# An antibody Fv against a thioredoxin-like fold

The surface this binder covers has two main parts: a loop carrying a methionine, a leucine and two prolines, and the end of a helix that runs out into the C-terminal tail. Together they offer nonpolar side chains to pack against, backbone groups for hydrogen bonding and a charged glutamate. The target is a thioredoxin-like fold domain-containing protein from Chloroflexota, and the binder is an antibody Fv.

Target sequence: MLQVKILALKKPQRYAVRRTLLAAYQQLQKEAMLPPLQIEEYTTSTEIMRYTPVTVYPSLVINERLVCVGRFPKKEEVLSWLREAVEALTATIQPFHR

Starting design: VH: QVQLKESGPGLVAPSQSLSITCTVSGFSLTSYYVNWVRQPPGKGLEWLGMISKSGDTDYNSALKSRLSISKDNSKSQVFLKMNSLHTDDTARYYCARRNVLVLDYWGQGTTLTVSS VL: DIQMTQSPASLSASVGETVTITCRASGNIKGVLAWYQQKQGKSPQLLVYYASSLPDGVPSRFSGSGSGTQYSLKINSLQPEDFGSYYCQHSFNTPWTFGGGTKLEIK

Predicted starting complex, target first:
């Protein structure tokens, strides 16, 4: 699955990041048969601080990897991070190590 | 247009070896994994193994000692080899393209009969 | 290795009926389950992926659901072209294992 956490105290920040995330996911769906995108919003300092001390600006977590800290991501960056997450899913099908 | 086509010997004696070739078109073997699946007559599907973009392989645990998958990227061919054939290995053998975690295109399959 | 238990093994139904086929995984596969349709004499075709997603071209009368270890495929308002065999498969880890299949026959 593609599990995404939007870490932001302010609602407008969460909406902006979510919009960029959905646009990137939609574009990537044209290239591959993607897992569903599961979006969680972490809206309190306690929740956000599990990943970063930066709380004033948004951060983004994809499959437990903190990919963006304390800034708004660009669509092209999110597209790249989602591609990396999908490739990691492909590579983690049972280990014969490379 | 994505296509996969299997070709094999048709009939083989027990204890002999099987070699089946999957020829692909419409995509590159450097961009997609390919899987092998078989289906005994009147029975269900059995996953045999796969080969990655880079040539790494993974096999069905029960058949691992007898299976080998390889490929030639320049010829767009994937090869399935199986040793020490039994009559239970009689089946239709398919190759299929992997799209992330699913098999989106399948070949028509080729029938192998193992009979003395 | 994760095993898939599919039921029923066979099912008879009439055109227009609604049917449900189930798969149970021996371990949590976290929704990484596909359904394949195989019409007699043909190769399998992808019908559902990631438990509930439909590829382009698959009619909306097909729907998949489930999570954890329990999954189902529902076919609303059966059509003549829906008769054949159905297989679930997990791809959560290797080996990828198929369910035993369900043969859907005309009543």
């Amino acid at each position: 699955m593609l599990q995404v956490k939007i870490l932001a105290l302010k609602k407008p920040q969460r909406y902006a990041v979510r919009r960029t995330l959905l646009a990137a996911y939609q574009q990537l769906q044209k290239e591959a048969m993607l897992p569903p995108l599961q979006i969680e919003e972490y809206t309190t300092s306690t929740e956000i601080m599990r990943y970063t001390p930066v709380t004033v600006y948004p951060s983004l977590v994809i499959n437990e990897r903190l990919v963006c800290v304390g800034r708004f991501p660009k669509k092209e960056e999110v597209l790249s991070w989602l591609r990396e997450a999908v490739e990691a899913l492909t590579a983690t099908i049972q280990p014969f190590h490379r | 247009q994505v296509q996969l086509k299997e070709s094999g010997p048709g009939l083989v004696a027990p204890s002999q070896s099987l070699s089946i070739t999957c020829t692909v078109s419409g995509f590159s073997l450097t961009s997609y994994y390919v899987n092998w699946v078989r289906q005994p007559p009147g029975k269900g599907l059995e996953w045999l193994g796969m080969i990655s973009k880079s040539g790494d392989t993974d096999y069905n645990s029960a058949l691992k000692s007898r299976l080998s998958i390889s490929k030639d990227n320049s010829k767009s061919q994937v090869f399935l080899k199986m040793n020490s054939l039994h009559t239970d290995d009689t089946a239709r053998y398919y190759c299929a393209r992997r799209n992330v975690l699913v098999l989106d295109y399948w070949g028509q399959g080729t029938t192998l009969t193992v009979s003395s | 290795d994760i095993q898939m238990t599919q039921s029923p093994a066979s099912l008879s139904a009439s055109v227009g009926e609604t049917v449900t086929i189930t798969c149970r995984a021996s371990g949590n596969i976290k929704g990484v389950l596909a359904w394949y349709q195989q019409k007699q004499g043909k190769s399998p075709q992808l019908l559902v992926y990631y438990a509930s997603s439909l590829p382009d071209g698959v009619p909306s009368r097909f729907s998949g659901s489930g999570s954890g270890t329990q999954y189902s495929l529902k076919i609303n308002s059966l059509q003549p072209e829906d008769f054949g065999s159905y297989y679930c498969q997990h791809s959560f880890n290797t080996p990828w294992t198929f369910g035993g299949g369900t043969k859907l026959e005309i009543k």

All structures and changes in binding described here are computed, and none has been checked by measurement. Binder residues carry the prefix H: or L: for the heavy or light chain, and target residues have no prefix. Numbering is sequential along each chain and follows no antibody scheme. Each mutant is made from the running best, initially the starting design, and its replacements are carried forward only where stated.

## The heavy chain at the helix end and tail

The mutant with H:p.Tyr33Trp and H:p.Leu101Trp, modelled with the target, appears to be a weaker binder. In CDR-H1, H:Tyr33 rests against Thr90, and the larger tryptophan also reaches Ala91 and Ile93. In CDR-H3, H:Leu101 only grazes Leu89, whereas tryptophan meets Pro35, Leu89, Pro95 and Phe96. H:Asp58 gains contact with Ile93, but L:Tyr50 loses its hydrogen bond to the Met33 backbone. The added bulk may cost more than the extra packing repays.

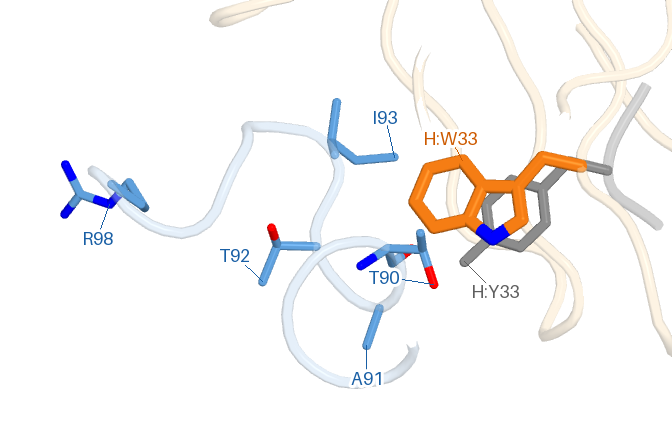
H:p.Tyr33Trp, with the old side chain in gray, the new one in orange, and target residues Thr90 to Ile93 and Arg98 in blue. The close-ups each come from a single predicted structure, whose polar contacts are dashed; some don't hold up in repeat predictions, and the text doesn't count them.

The predicted outcome for H:p.Ser52Thr with L:p.Thr94Pro, set against the running best, is a wash. H:Ser52 in CDR-H2 has no consistent partner, while threonine reaches Ile93. In CDR-L3, proline trades a faint touch on Gln94 for packing against Thr92. H:Met50 and H:Asp58 also meet Ile93, so a design can gain contacts without improving.

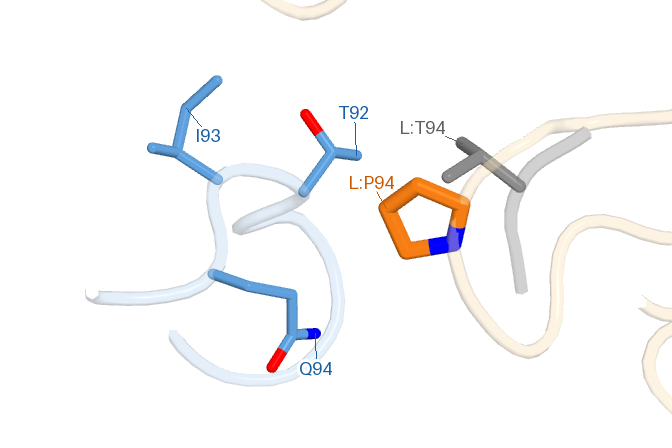
L:p.Thr94Pro beside target residues Thr92, Ile93 and Gln94.

If H:p.Arg98Phe and L:p.Pro55Leu are introduced, binding is expected to weaken greatly. H:Arg98 in CDR-H3 lies against Thr90 and hydrogen-bonds to its backbone. A phenyl ring cannot donate that bond, and this one finds no lasting contact. In CDR-L2, leucine only brushes Met33, where proline packed. The binder shifts, bringing H:Tyr33 and H:Met50 onto Gln94. Losing the arginine is a plausible cause, though either replacement could contribute.

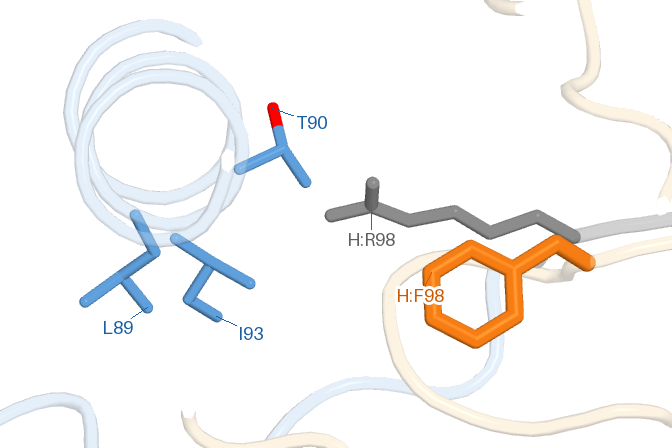
H:p.Arg98Phe with target residues Leu89, Thr90 and Ile93.

Consider H:p.Asp56Gly. Relative to the running best, predicted affinity is essentially unchanged. Neither aspartate nor glycine at this CDR-H2 position keeps in contact with the target, so removing the carboxylate presumably takes nothing from the interface.

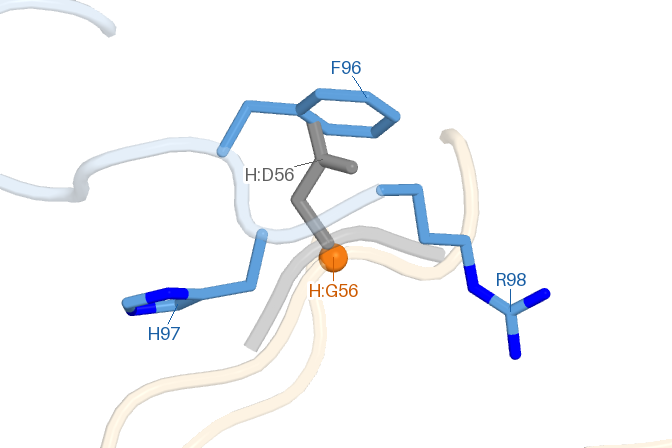
H:p.Asp56Gly with the target's Phe96, His97 and Arg98.

The paired replacements H:p.Ser52Gly and H:p.Arg98Tyr sharply reduce predicted affinity. The serine has no stable contact to lose, but the arginine's hold on Thr90 is again removed. This mutant cannot be placed reliably on the target, so its contacts are unknown. Both aromatic replacements of H:Arg98 fare badly, suggesting that the helix end suits a flexible, positively charged hydrogen-bond donor, although neither is tested alone.

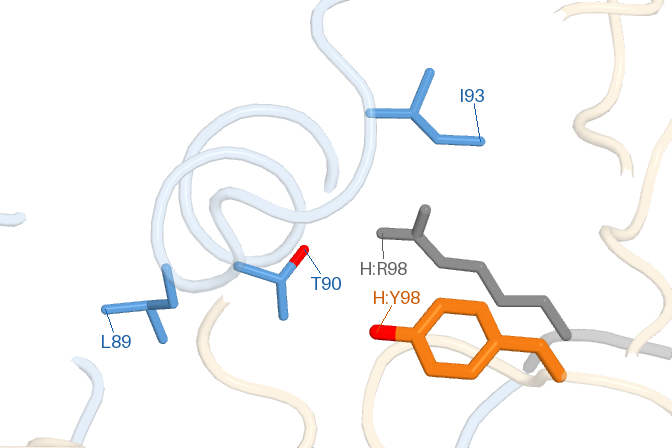
H:p.Arg98Tyr with target residues Leu89, Thr90 and Ile93.

## The light chain at the methionine loop

Modelled in the complex, the L:p.Tyr49Leu mutant appears to be a stronger binder. This framework position, just before CDR-L2, packs against Met33 with either side chain. The pose shifts, and L:Pro55 loses its own contact with Met33. A smaller side chain may let the binder settle more comfortably around the methionine, but the contacts alone do not explain the gain. This mutant becomes the running best.

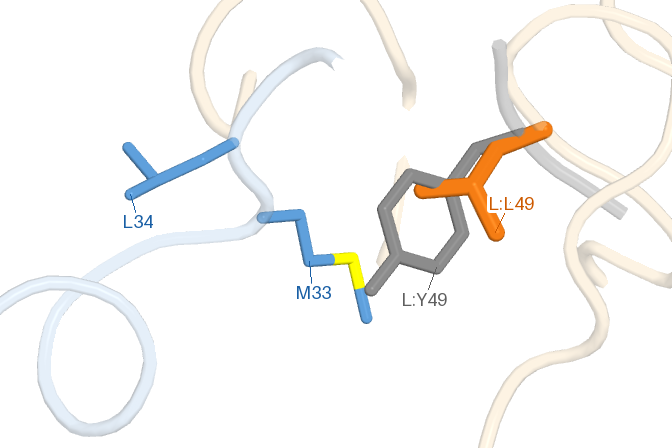
L:p.Tyr49Leu beside target residues Met33 and Leu34.

For L:p.Gly31Glu with L:p.Leu49Arg, the computed outcome against the new running best is a loss. Position L:31 in CDR-L1 only skims Met1 before and after. Arginine still lies against Met33, and in the shifted pose H:Tyr33 gains a hydrogen bond to the Thr90 backbone. Placing a charge beside nonpolar methionine may be costly, but the glutamate could share the blame.

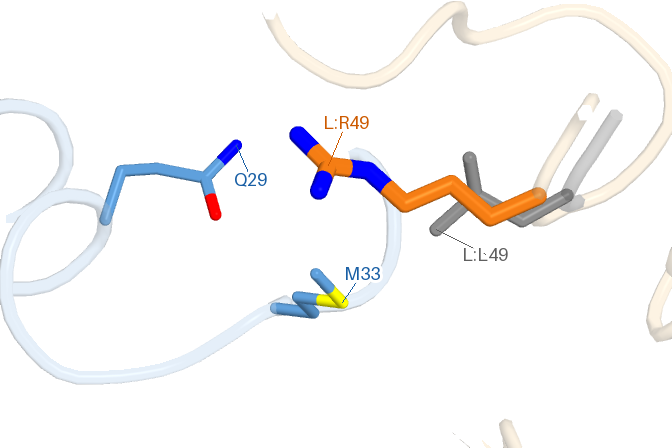
L:p.Leu49Arg with target residues Gln29 and Met33.

If L:p.Tyr50Leu is introduced, binding is predicted to become far weaker. L:Tyr50 in CDR-L2 hydrogen-bonds to the Met33 backbone and lies along Leu34, Pro35 and Pro36. With leucine, no dependable pose emerges. Aromatic rings stack well on prolines, and leucine has neither ring nor hydroxyl, so being hydrophobic is probably not enough here.

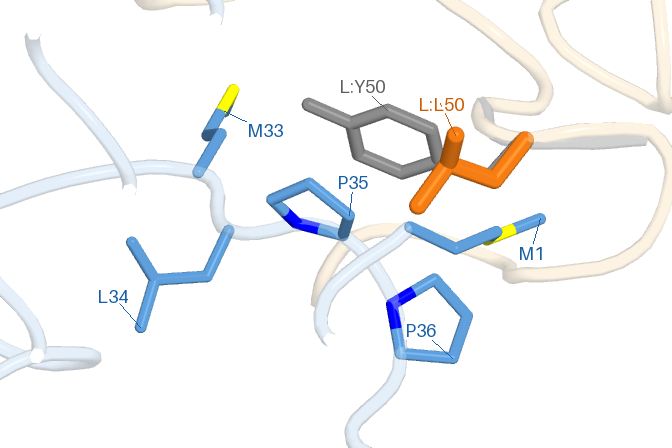
L:p.Tyr50Leu laid onto the earlier design's pose, with target residues Met1 and Met33 to Pro36.

## The loops around the tail

The mutant carrying H:p.Asp58Tyr and L:p.Thr94Ala seems, as modelled, no different as a binder. H:Asp58 in CDR-H2 has only glancing contact with Gln94, Phe96 and His97, while tyrosine packs against Gln94. At L:94, alanine keeps the contact with Ile93 that threonine makes in the running best. The tail appears to accommodate both changes without rewarding them.

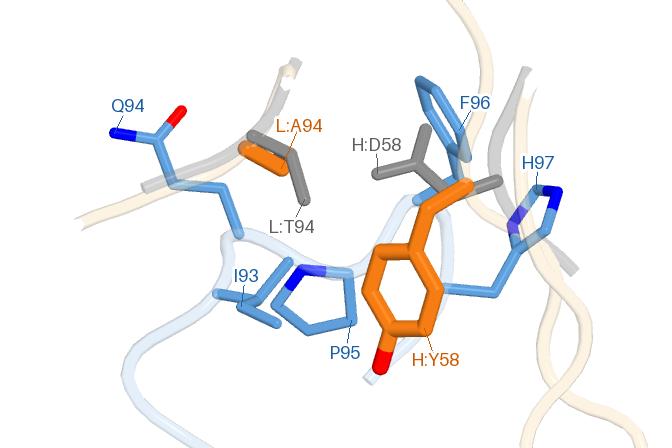
H:p.Asp58Tyr and L:p.Thr94Ala with target residues Ile93 to His97.

The predicted outcome for L:p.Thr94Asp, compared with the running best, is neither gain nor loss. Packing against Ile93 dwindles to a light touch, as might be expected of a carboxylate beside a hydrocarbon side chain. With proline, alanine and aspartate all tolerated, L:94 seems to contribute little in these poses.

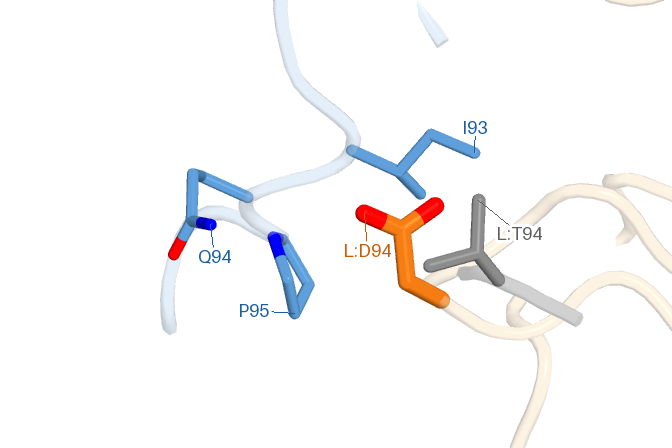
L:p.Thr94Asp beside target residues Ile93, Gln94 and Pro95.

If H:p.Tyr33Phe and L:p.Leu49Thr are introduced together, binding is expected to improve. Where tyrosine packs only on Thr90, phenylalanine spans Thr90, Ala91, Thr92 and Ile93. Threonine at L:49 largely withdraws from Met33. As the pose shifts, H:Lys53 meets Thr90, and H:Arg98 gains hydrogen bonds to the backbone of Leu89 and Thr92 while giving up its packing on Thr90. H:Val100 leaves Val86.

Removing the hydroxyl may let the ring sit closer to the helix end, and the smaller residue at L:49 may allow the movement, but their shares cannot be separated. Both replacements pass into the running best.

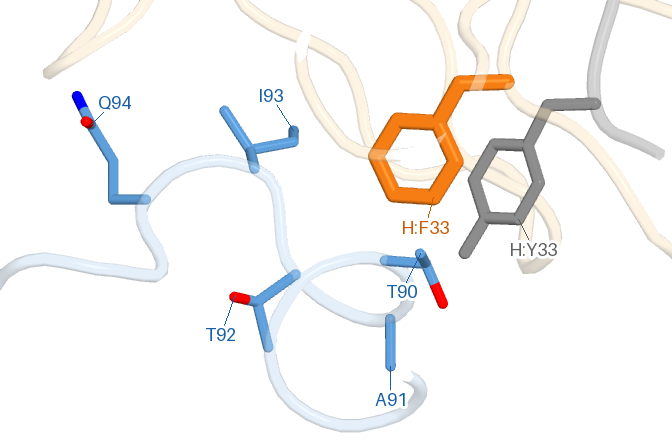
H:p.Tyr33Phe with target residues Thr90 to Gln94.

Consider L:p.Asn93Ser. Against the updated running best, computed affinity is neither raised nor lowered. Both small polar side chains at this CDR-L3 position merely brush Gln94, so there is probably little to gain or lose in the exchange.

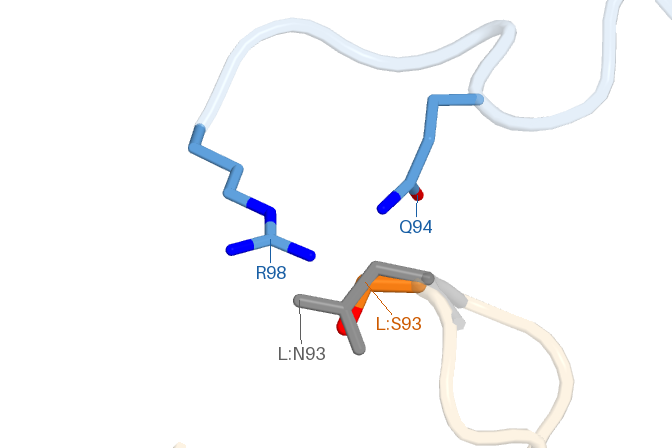
L:p.Asn93Ser with the target's Gln94 and Arg98.

## Across the loop, helix and tail

The replacements H:p.Asp104Ser and L:p.Phe92Asn together greatly reduce predicted affinity. In the running best, H:Asp104 in CDR-H3 lies against Met33, and L:Phe92 in CDR-L3 against Phe96. The mutant has no trustworthy pose to compare. Asparagine cannot reproduce the packing of two aromatic rings, and an aspartate at the base of CDR-H3 often supports that loop's shape, so either loss could matter.

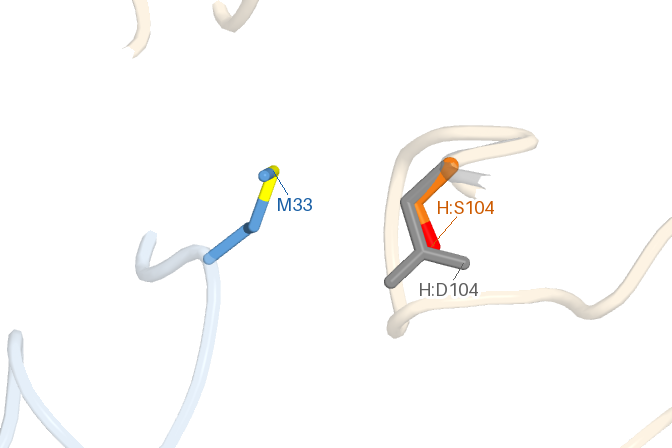
H:p.Asp104Ser laid onto the earlier design's pose, with target residue Met33.

The H:p.Asp58Leu mutant, modelled with the target, looks like a weaker binder. Aspartate now packs on Ile93, and leucine keeps that contact while adding Gln94. The binder moves, however. H:Arg98 regains packing on Thr90 and H:Val100 on Val86, but H:Phe33 loses Ala91 and Thr92, and H:Lys53 loses its packing on Thr90. Since tyrosine was tolerated here in an earlier design, the cost may lie in this rearrangement more than in losing the charge.

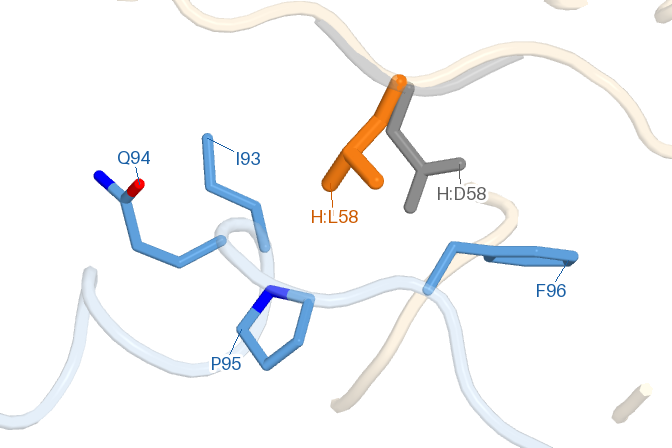
H:p.Asp58Leu, with the old binder laid onto the new pose, beside target residues Ile93 to Phe96.

The computed outcome for H:p.Asn99Arg, relative to the running best, is a large loss. H:Asn99 in CDR-H3 both touches Met33 and hydrogen-bonds to its backbone. The arginine mutant cannot be positioned with confidence. Arginine also donates hydrogen bonds, but it is probably too long, or too costly to bury, in a place that fits a short neutral amide.

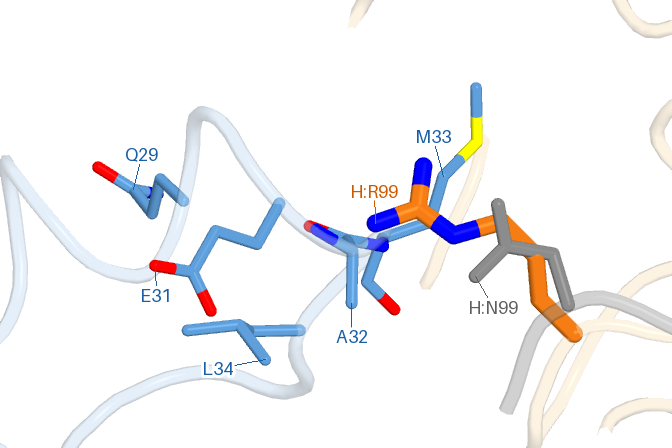
H:p.Asn99Arg laid onto the earlier design's pose, with target residues Gln29 and Glu31 to Leu34.

If H:p.Lys53Arg and L:p.Tyr50Leu are introduced, binding is predicted to weaken severely. H:Lys53 in CDR-H2 forms a salt bridge with Glu87 and rests on Thr90, while L:Tyr50 still holds the stretch from Met33 to Pro36. The mutant's placement is too uncertain to read contacts from. L:p.Tyr50Leu alone did similar harm earlier and could account for this result, so we learn little about arginine at H:53, which preserves the charge.

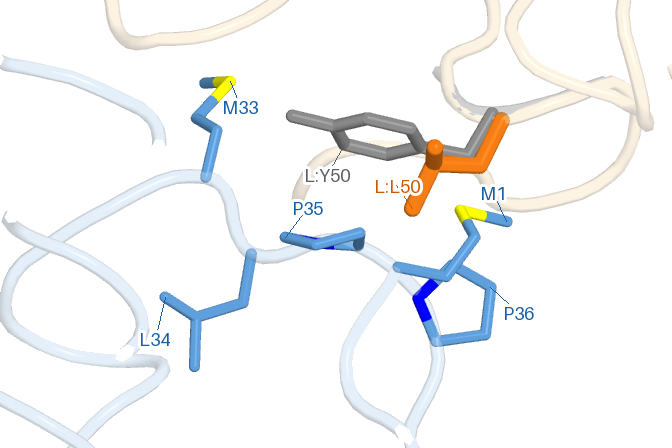
L:p.Tyr50Leu superimposed on the earlier design's pose, with target residues Met1 and Met33 to Pro36.

Consider L:p.Val32Trp. Relative to the running best, predicted affinity is much lower. L:Val32 in CDR-L1 packs against Phe96, and the tryptophan mutant yields no convincing pose. A compact valine may leave room for the target's ring that a bulky indole would take away.

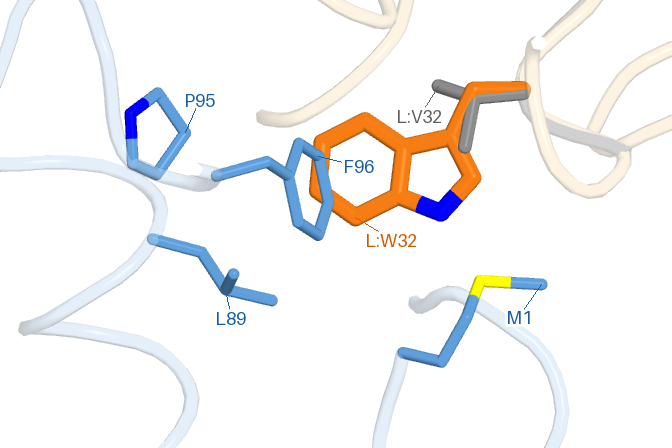
L:p.Val32Trp laid onto the earlier design's pose, with target residues Met1, Leu89, Pro95 and Phe96.

The replacements H:p.Phe33Tyr and L:p.Phe92Tyr together reduce predicted affinity. Each adds a hydroxyl to a ring. H:Tyr33 keeps Thr90 and gains packing and a hydrogen bond with Gln94, but loses Ala91, Thr92 and Ile93. L:Tyr92 leaves Phe96 and scarcely reaches Ile93. Although H:Val100 regains Val86, H:Met50 loses Ile93, H:Lys53 loses Thr90, and H:Arg98 loses its bond to the Thr92 backbone. One or both sites may prefer a wholly nonpolar ring.

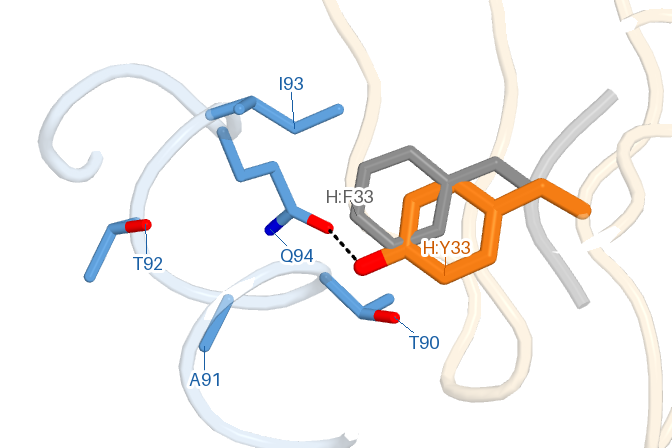
H:p.Phe33Tyr with target residues Thr90 to Gln94.

## The whole interface

The best design overall differs from the start by H:p.Tyr33Phe and L:p.Tyr49Thr, the latter reached by way of leucine. It is predicted to bind better than the starting design, and its interface is modelled with moderate confidence.

Final design: VH: QVQLKESGPGLVAPSQSLSITCTVSGFSLTSYFVNWVRQPPGKGLEWLGMISKSGDTDYNSALKSRLSISKDNSKSQVFLKMNSLHTDDTARYYCARRNVLVLDYWGQGTTLTVSS VL: DIQMTQSPASLSASVGETVTITCRASGNIKGVLAWYQQKQGKSPQLLVTYASSLPDGVPSRFSGSGSGTQYSLKINSLQPEDFGSYYCQHSFNTPWTFGGGTKLEIK

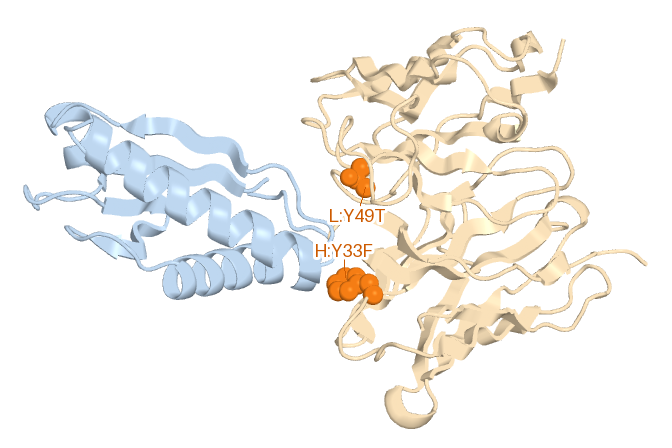
The final complex, with the target in pale blue, the binder in pale orange and the side chains that differ from the start as orange spheres.

At the target's methionine loop, the predictions favor side chains that combine packing with a hydrogen bond to the Met33 backbone: tyrosine at L:50 and asparagine at H:99. L:Leu46, H:Val102 and H:Asp104 complete the surroundings of Met33, and L:49 does best with an uncharged residue smaller than tyrosine.

At the helix end and tail, they favor arginine at H:98 to bond with the backbone, phenylalanine at H:33 to cover Thr90 to Ile93, and compact L:Val32 with L:Phe92 against Phe96. The evidence for H:33, H:98 and L:92 comes only from paired replacements. The best design also retains the salt bridge from H:Lys53 to Glu87. Positions H:56, L:93 and L:94 tolerate the changes tried, although L:Thr94 hydrogen-bonds to Gln94 in the final pose and is not retested there.

The predictions argue against aromatic rings at H:98, leucine at L:50 or H:58, arginine beside Met33, and tryptophan crowded next to Phe96. They favor keeping the hydrogen bonds to the target's backbone and fitting side chains to the available space over adding bulk for the sake of more contacts.